Q: What is the target?

A: It is a bacterial CMP/dCMP-type deaminase domain-containing protein, paired here with a 66-residue minibinder. All structures and binding outcomes are computed predictions, not measurements.

Q: The target sequence is: MMPTLNQFSVMLPSWIEKQVDFDATYSSDSQKLQLAIDLSGWNVDNESGGPFGAAVFDDGSGQLIAVGVNRAVPELCSTAHAEIMAVSLAQKRLQLYRLDLARDRRFILASSAQPCSMCFGALLWSGISRLIYGADRDQVMRIGGFEEGPLPENWQAECEKRRILVEEPFLQKEACEVLKRYNLKNGIVY

The starting binder is: QLTVIEQLAILAKELKESTGEARKAAYKKVYQFVLDNDIGNPEYKELKEKHGLDLQEQVKKYLPSQ

Predicted structure:
Amino acid sequence: MMPTLNQFSVMLPSWIEKQVDFDATYSSDSQKLQLAIDLSGWNVDNESGGPFGAAVFDDGSGQLIAVGVNRAVPELCSTAHAEIMAVSLAQKRLQLYRLDLARDRRFILASSAQPCSMCFGALLWSGISRLIYGADRDQVMRIGGFEEGPLPENWQAECEKRRILVEEPFLQKEACEVLKRYNLKNGIVY
Amino acid sequence: QLTVIEQLAILAKELKESTGEARKAAYKKVYQFVLDNDIGNPEYKELKEKHGLDLQEQVKKYLPSQ
């Protein structure tokens, strides 16, 4: 048994630096969401975690702020979901504990899949103003076998009460392809 | 008039019985079928229970990840 620890860290995989151009601008919602989906696919193909990707952008400029992929198994950290990684890294990069503290800026989270109950909870405190996503909850559970946890009956309305606009899912075929590929290869389900 | 599971069973059997380049071709057919249809854990379970074919294990055994 390891001794009591005072800190922990989780790291993005090293291929992120080679695959992601942090200087690129993502002008459309489709470009933003496609990056999250690409991240999920690259994570599967590199065997660096589960089939989920996310990214935070400046909603106005399209500037990429931070990315995330699932790291739960490789980092021994069940909270290391793609959305948690992306939001946390964005907050660290901007030195803000809530993104809506940024003056005259709004931030969008793109996720390859609908947030699970944990990530939904994290979103409510994140300061994100808009969410776009690919695979919905039923697709994630049916195709990937992942537990999504309990959500309020109208989780989208709970977001909107907090000024977080949830868009209807799109690019669902592309997002689900990654889940199907991962599941066919008998990937670890956590 | 084959069901989705019956079609998947045909493809999975071809994968199980093929080798070499034929196996690569059989895998592409399975993969494309999975993409074109709504295949998930219920379908893999039914394939295993009703047809005796463990497609996920075949993919893992013969086509290991890179």

Where do they meet?

A: Mainly at two largely helical stretches of the target, M141 to G145 and E177 to N186. Binder V30, Y31, V34, Y44, L55 and V59 gather around target L184, while binder D38 and E43 form salt bridges with target R142.

Q: The first trial changes binder L to E at position 55, in helix 4, where the leucine rests against target L184. How does the variant bind?

A: It is predicted to bind more weakly, so the start remains the working design. No reliable pose emerges, but a charge probably sits poorly against the nonpolar L184.

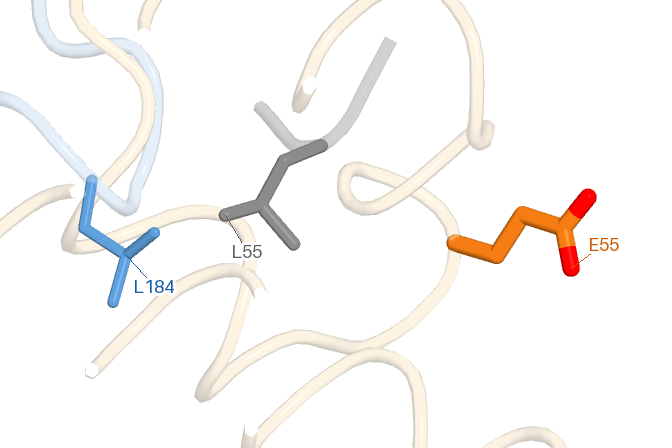
L to E at position 55, overlaid on the earlier pose near target L184, with the old side chain gray, the new orange and the target blue. Dashes in these pictures mark polar contacts in a single prediction; the text follows the consensus of the predictions, so the two can differ.

Q: Next come V to P at position 4, K to A at position 28 and N to Q at position 41. Only N41 has steady contacts, hydrogen bonding to target R142 and N183. Does the binder attach better?

A: Yes, the prediction is better attachment, and all three mutations are kept. Q41 retains those bonds and also lies against target G144 and G145. Its extra reach may help, though the mutations' effects cannot be separated.

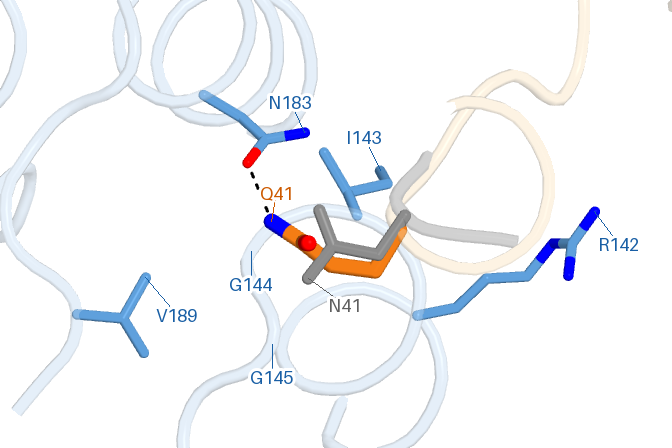
N to Q at position 41, with target R142, G144, G145 and N183.

Q: How would you classify L to F at position 15 with Q to R at position 56? Binder L15 has no lasting target contact, while Q56, in helix 4, hydrogen bonds to target N183 and touches N186.

A: Affinity-enhancing, as modelled, and both join the working design. R56 keeps a hydrogen bond to N183 and lies along N183, L184 and N186, though some contacts with target K180 disappear. F15 stays off the interface. Arginine's long stem and polar tip plausibly suit this spot, but F15 could contribute indirectly.

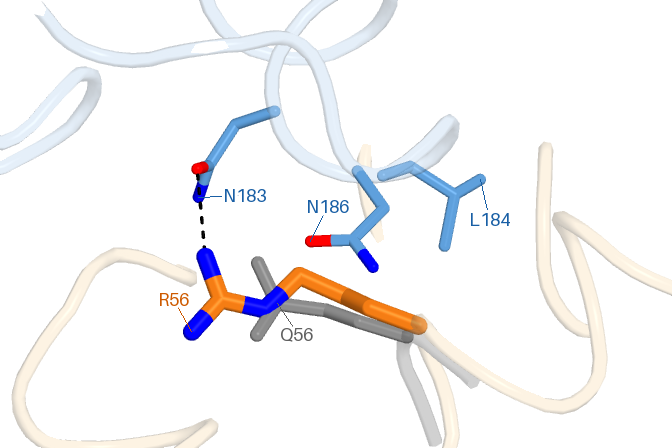
Q to R at position 56, with target N183, L184 and N186.

Q: Binder Y44 touches target L184, and binder L63 touches target K185. Would Y to W at position 44 with L to E at position 63 outcompete the working design?

A: No, it would be expected to lose. W44 still meets L184, but E63 has no steady partner, and binder V34 and L55 lose touch with L184. The bigger ring may crowd its neighbors, though either mutation could be responsible.

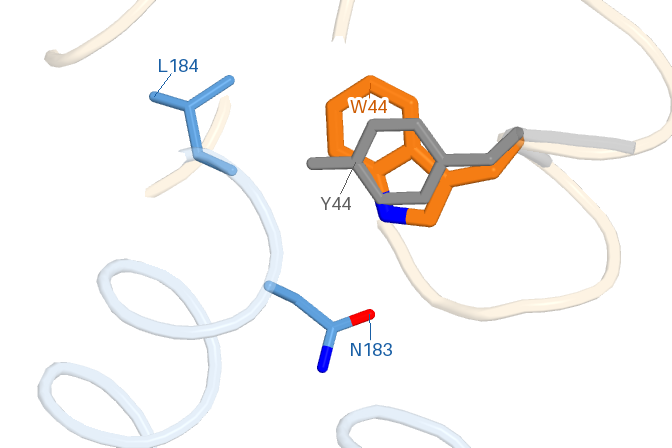
Y to W at position 44, with target N183 and L184.

Q: Does G to L at position 40 with R to I at position 56 enhance binding? Binder G40, in a loop, only grazes target R142, I143 and N183, and R56 contacts N183, L184 and N186.

A: No, predicted binding falls sharply, with no dependable pose to inspect. Leucine might strain a loop that needs glycine's flexibility, and isoleucine's side chain cannot hydrogen bond.

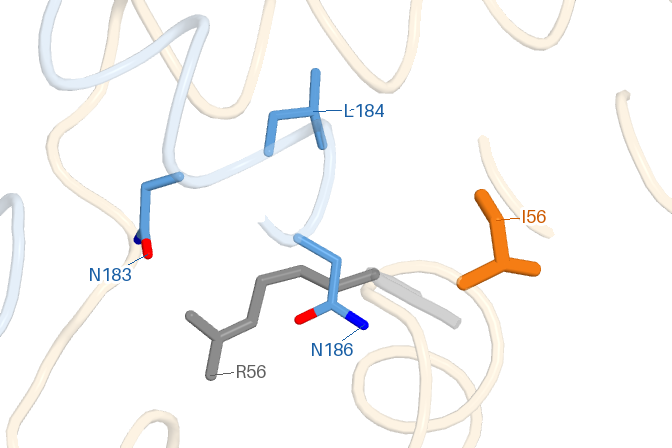
R to I at position 56, overlaid on the earlier pose near target N183, L184 and N186.

Q: How does Y to L at position 44 compare on its own? That tyrosine, in helix 3, leans on target L184.

A: The variant is computed to bind far more weakly, and its placement is uncertain. Since the tryptophan variant also loses, tyrosine's particular shape may matter more than hydrophobicity alone.

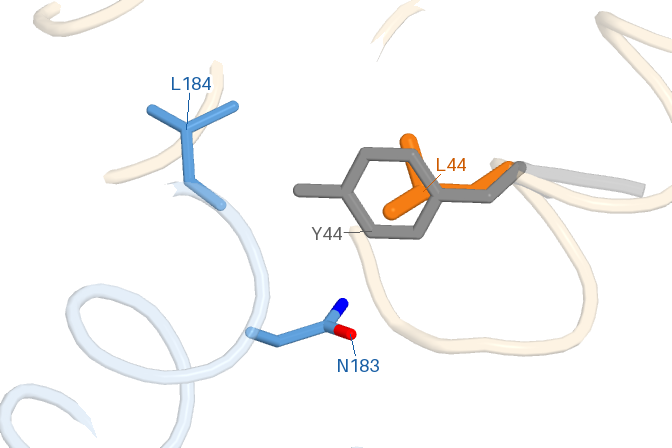
Y to L at position 44, with target N183 and L184.

Q: R to H at position 56 replaces the arginine bonded to target N183. Does the binder attach better?

A: No, it is predicted to attach less well. H56 touches target G187 instead of N183, L184 and N186. A short, rigid ring probably cannot follow arginine's path.

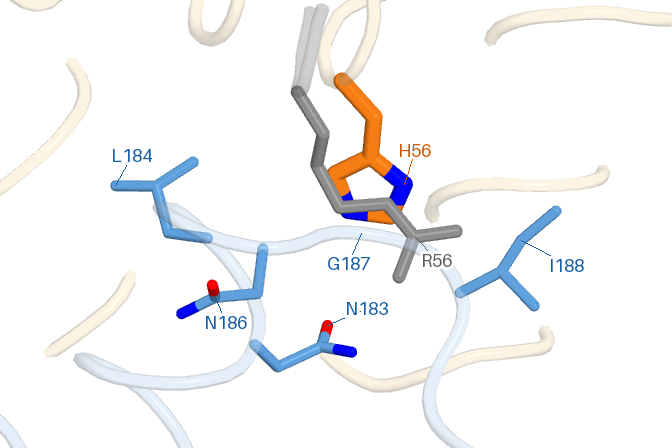
R to H at position 56, with target N183, L184, N186 and G187.

Q: Binder V59, in helix 4, touches target L184, and the terminal Q66 touches target E47. How do you classify V to I at position 59 with Q to S at position 66?

A: Affinity-reducing, by prediction. I59 still meets L184 and S66 adds hydrogen bonds to target E47, but binder L55 loses its contact with L184. Disturbed central packing may outweigh new bonds at the edge.

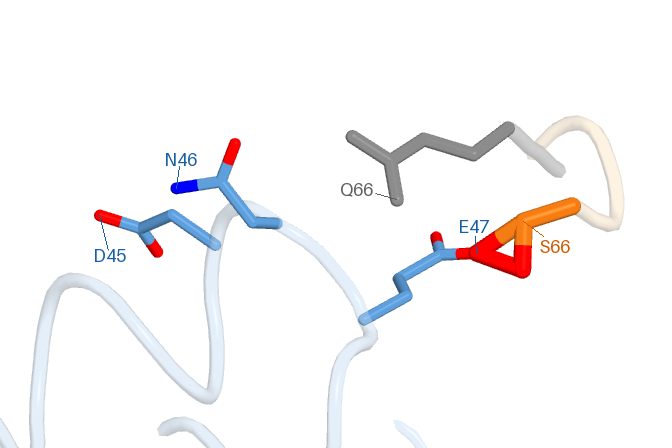
Q to S at position 66, with target D45, N46 and E47.

Q: Would R to Y at position 56, where arginine spans target N183, L184 and N186, outcompete the working design?

A: No, it is expected to lose by a wide margin. No trustworthy pose shows why, though a bulky ring may fit poorly where a flexible chain lies.

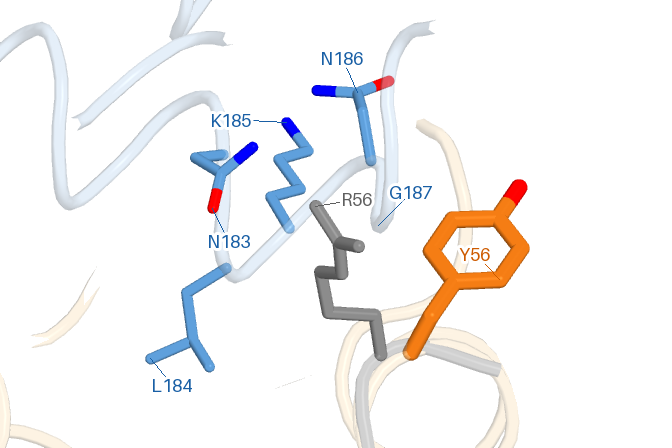
R to Y at position 56, with target N183 through G187.

Q: The next trial pairs Y to K at position 31 with R to Q at position 56. Binder Y31, in helix 2, contacts target R181 and L184, and R56 bonds to N183. Does this enhance binding?

A: No, it reduces computed binding. K31 touches only L184, and Q56 resumes its starting contacts, without arginine's reach to L184. Lysine may also be repelled by target R181, but the two effects are entangled.

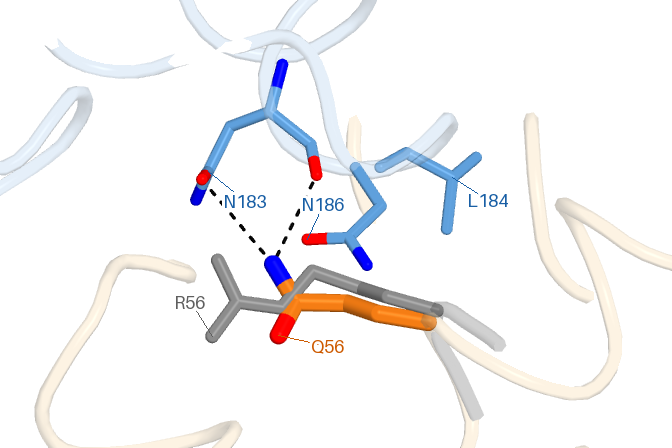
R to Q at position 56, with target N183, L184 and N186.

Q: How does the binder fare with just Y to E at position 31, replacing the same ring beside target R181 and L184?

A: It is predicted to bind more tightly and becomes the working design. E31 touches L184, and binder Y27 gains contact with that leucine as V34 loses it. A negative charge near R181 may help, consistent with the lysine result, although no salt bridge appears.

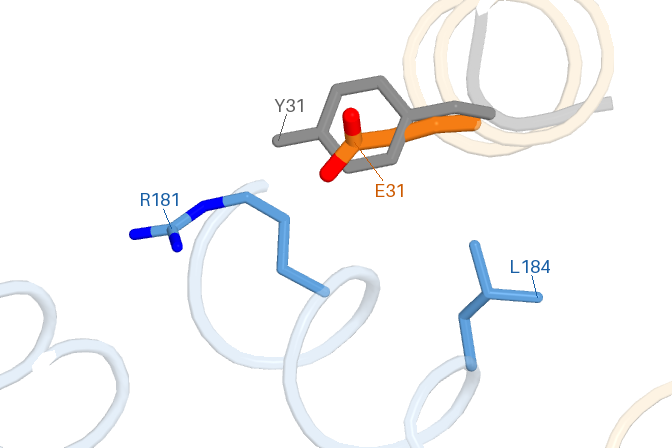
Y to E at position 31, with target R181 and L184.

Q: Binder L35 rests on target E177 and makes a backbone hydrogen bond to K180, while binder D38 pairs with target R142. Is attachment better after L to N at position 35 and D to M at position 38?

A: No, modelled attachment is much poorer, and the pose is unresolved. Methionine cannot form the salt bridge, and asparagine offers less nonpolar surface, so either could be to blame.

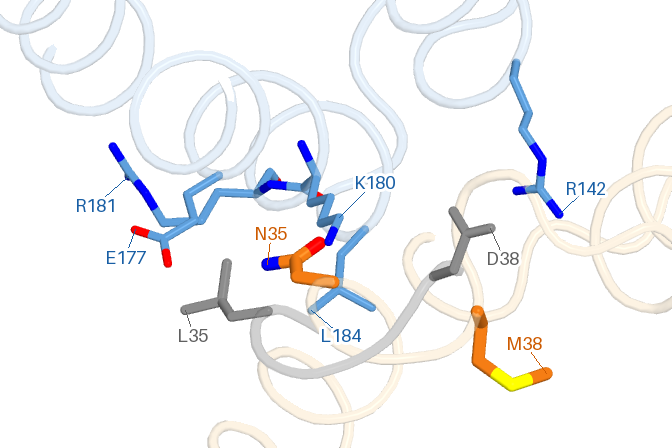
L to N at position 35 and D to M at position 38, overlaid on the earlier pose near target R142, E177 and K180.

Q: Binder Y62, in helix 4, makes no consistent target contact. How would you classify Y to W at position 62?

A: As affinity-enhancing in the predictions, so it is carried forward. W62 has no steady target contact either, and binder Q66 lets go of target E47. The contacts do not explain the gain.

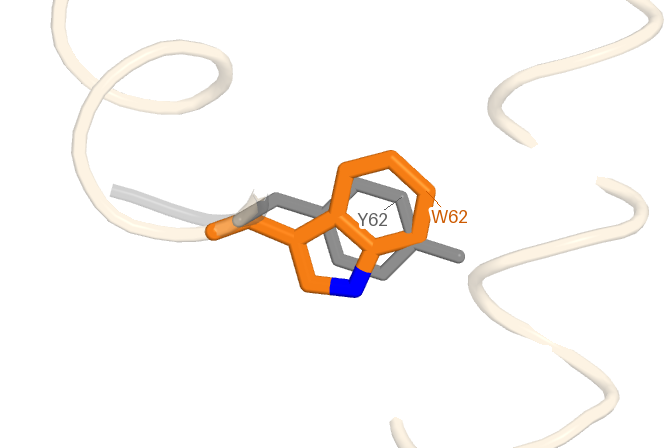
Y to W at position 62, with no target residue near enough to draw.

Q: Would L to P at position 55 with E to M at position 57 outcompete the working design? Binder L55 touches target L184, and E57 hydrogen bonds to target N186.

A: No, it is predicted to lose heavily, with no convincing pose. Proline probably disrupts helix 4, and methionine gives up a hydrogen-bonding group.

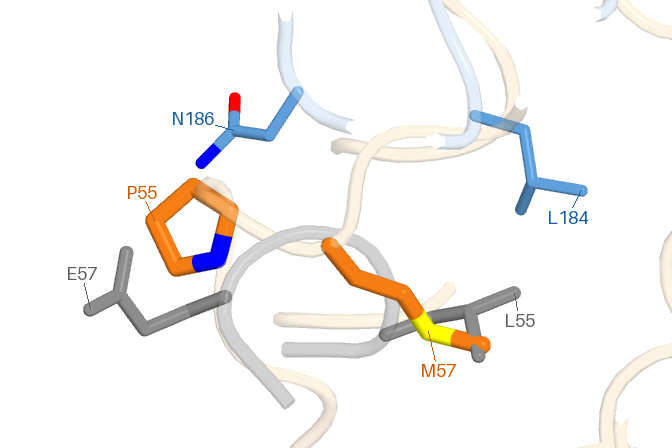
L to P at position 55 and E to M at position 57, overlaid on the earlier pose near target L184 and N186.

Q: Does R to T at position 56, replacing the arginine along target N183, L184 and N186, enhance binding?

A: No, it reduces predicted binding. T56 touches only L184, and binder Q41 loses hydrogen bonds to the backbone of target I143 and G144. Threonine seems too short to span the site.

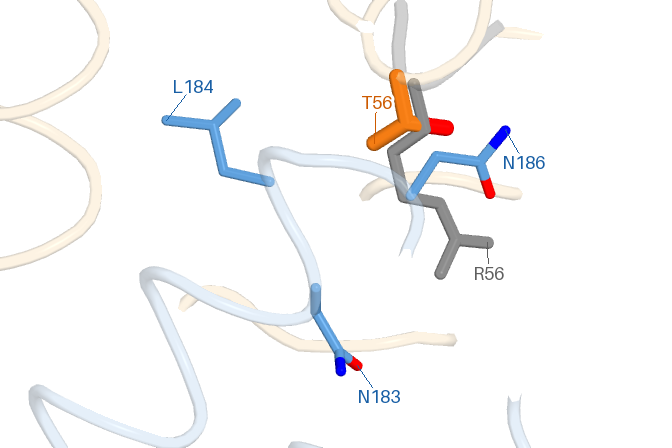
R to T at position 56, with target N183, L184 and N186.

Q: Which design is best overall?

A: The working design carrying P4, F15, A28, E31, Q41, R56 and W62. It is predicted to bind far better than the start, with a confidently modelled interface. Its sequence is: QLTPIEQLAILAKEFKESTGEARKAAYAKVEQFVLDNDIGQPEYKELKEKHGLDLREQVKKWLPSQ

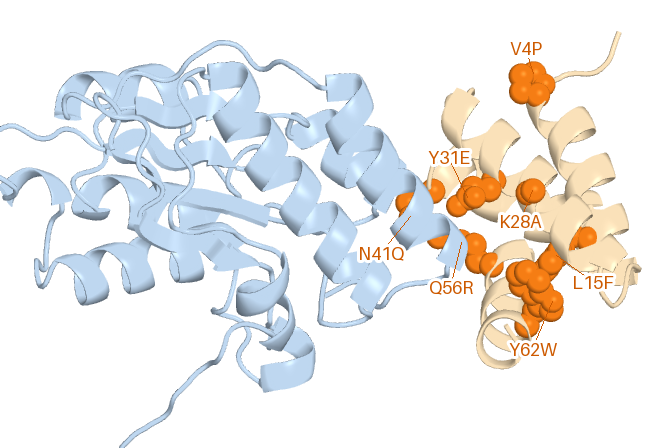
The final complex, with the target pale blue, the binder pale orange and side chains that differ from the start as orange spheres.

Q: What does this target want from a binder?

A: The predictions favor a snug, mostly nonpolar pocket around target L184, formed by binder Y27, V30, Y44, L55 and V59, with E31 alongside near target R181. Binder V34, L35 and L63 add packing against target K180, E177 and K185, respectively.

Around that pocket, the favored design is polar. Acidic D38 and E43 pair with target R142, Q41 bonds to the target backbone from R142 to G144 and to N183, and E57 bonds to target N186. At binder position 56, long, flexible arginine is preferred over histidine, tyrosine or threonine.

The predictions argue against a negative charge at binder position 55 or leucine at 44. Less certainly, because these mutations come in pairs, they also discourage enlarging the pocket's side chains, putting proline in helix 4, replacing G40 or removing the charge of D38.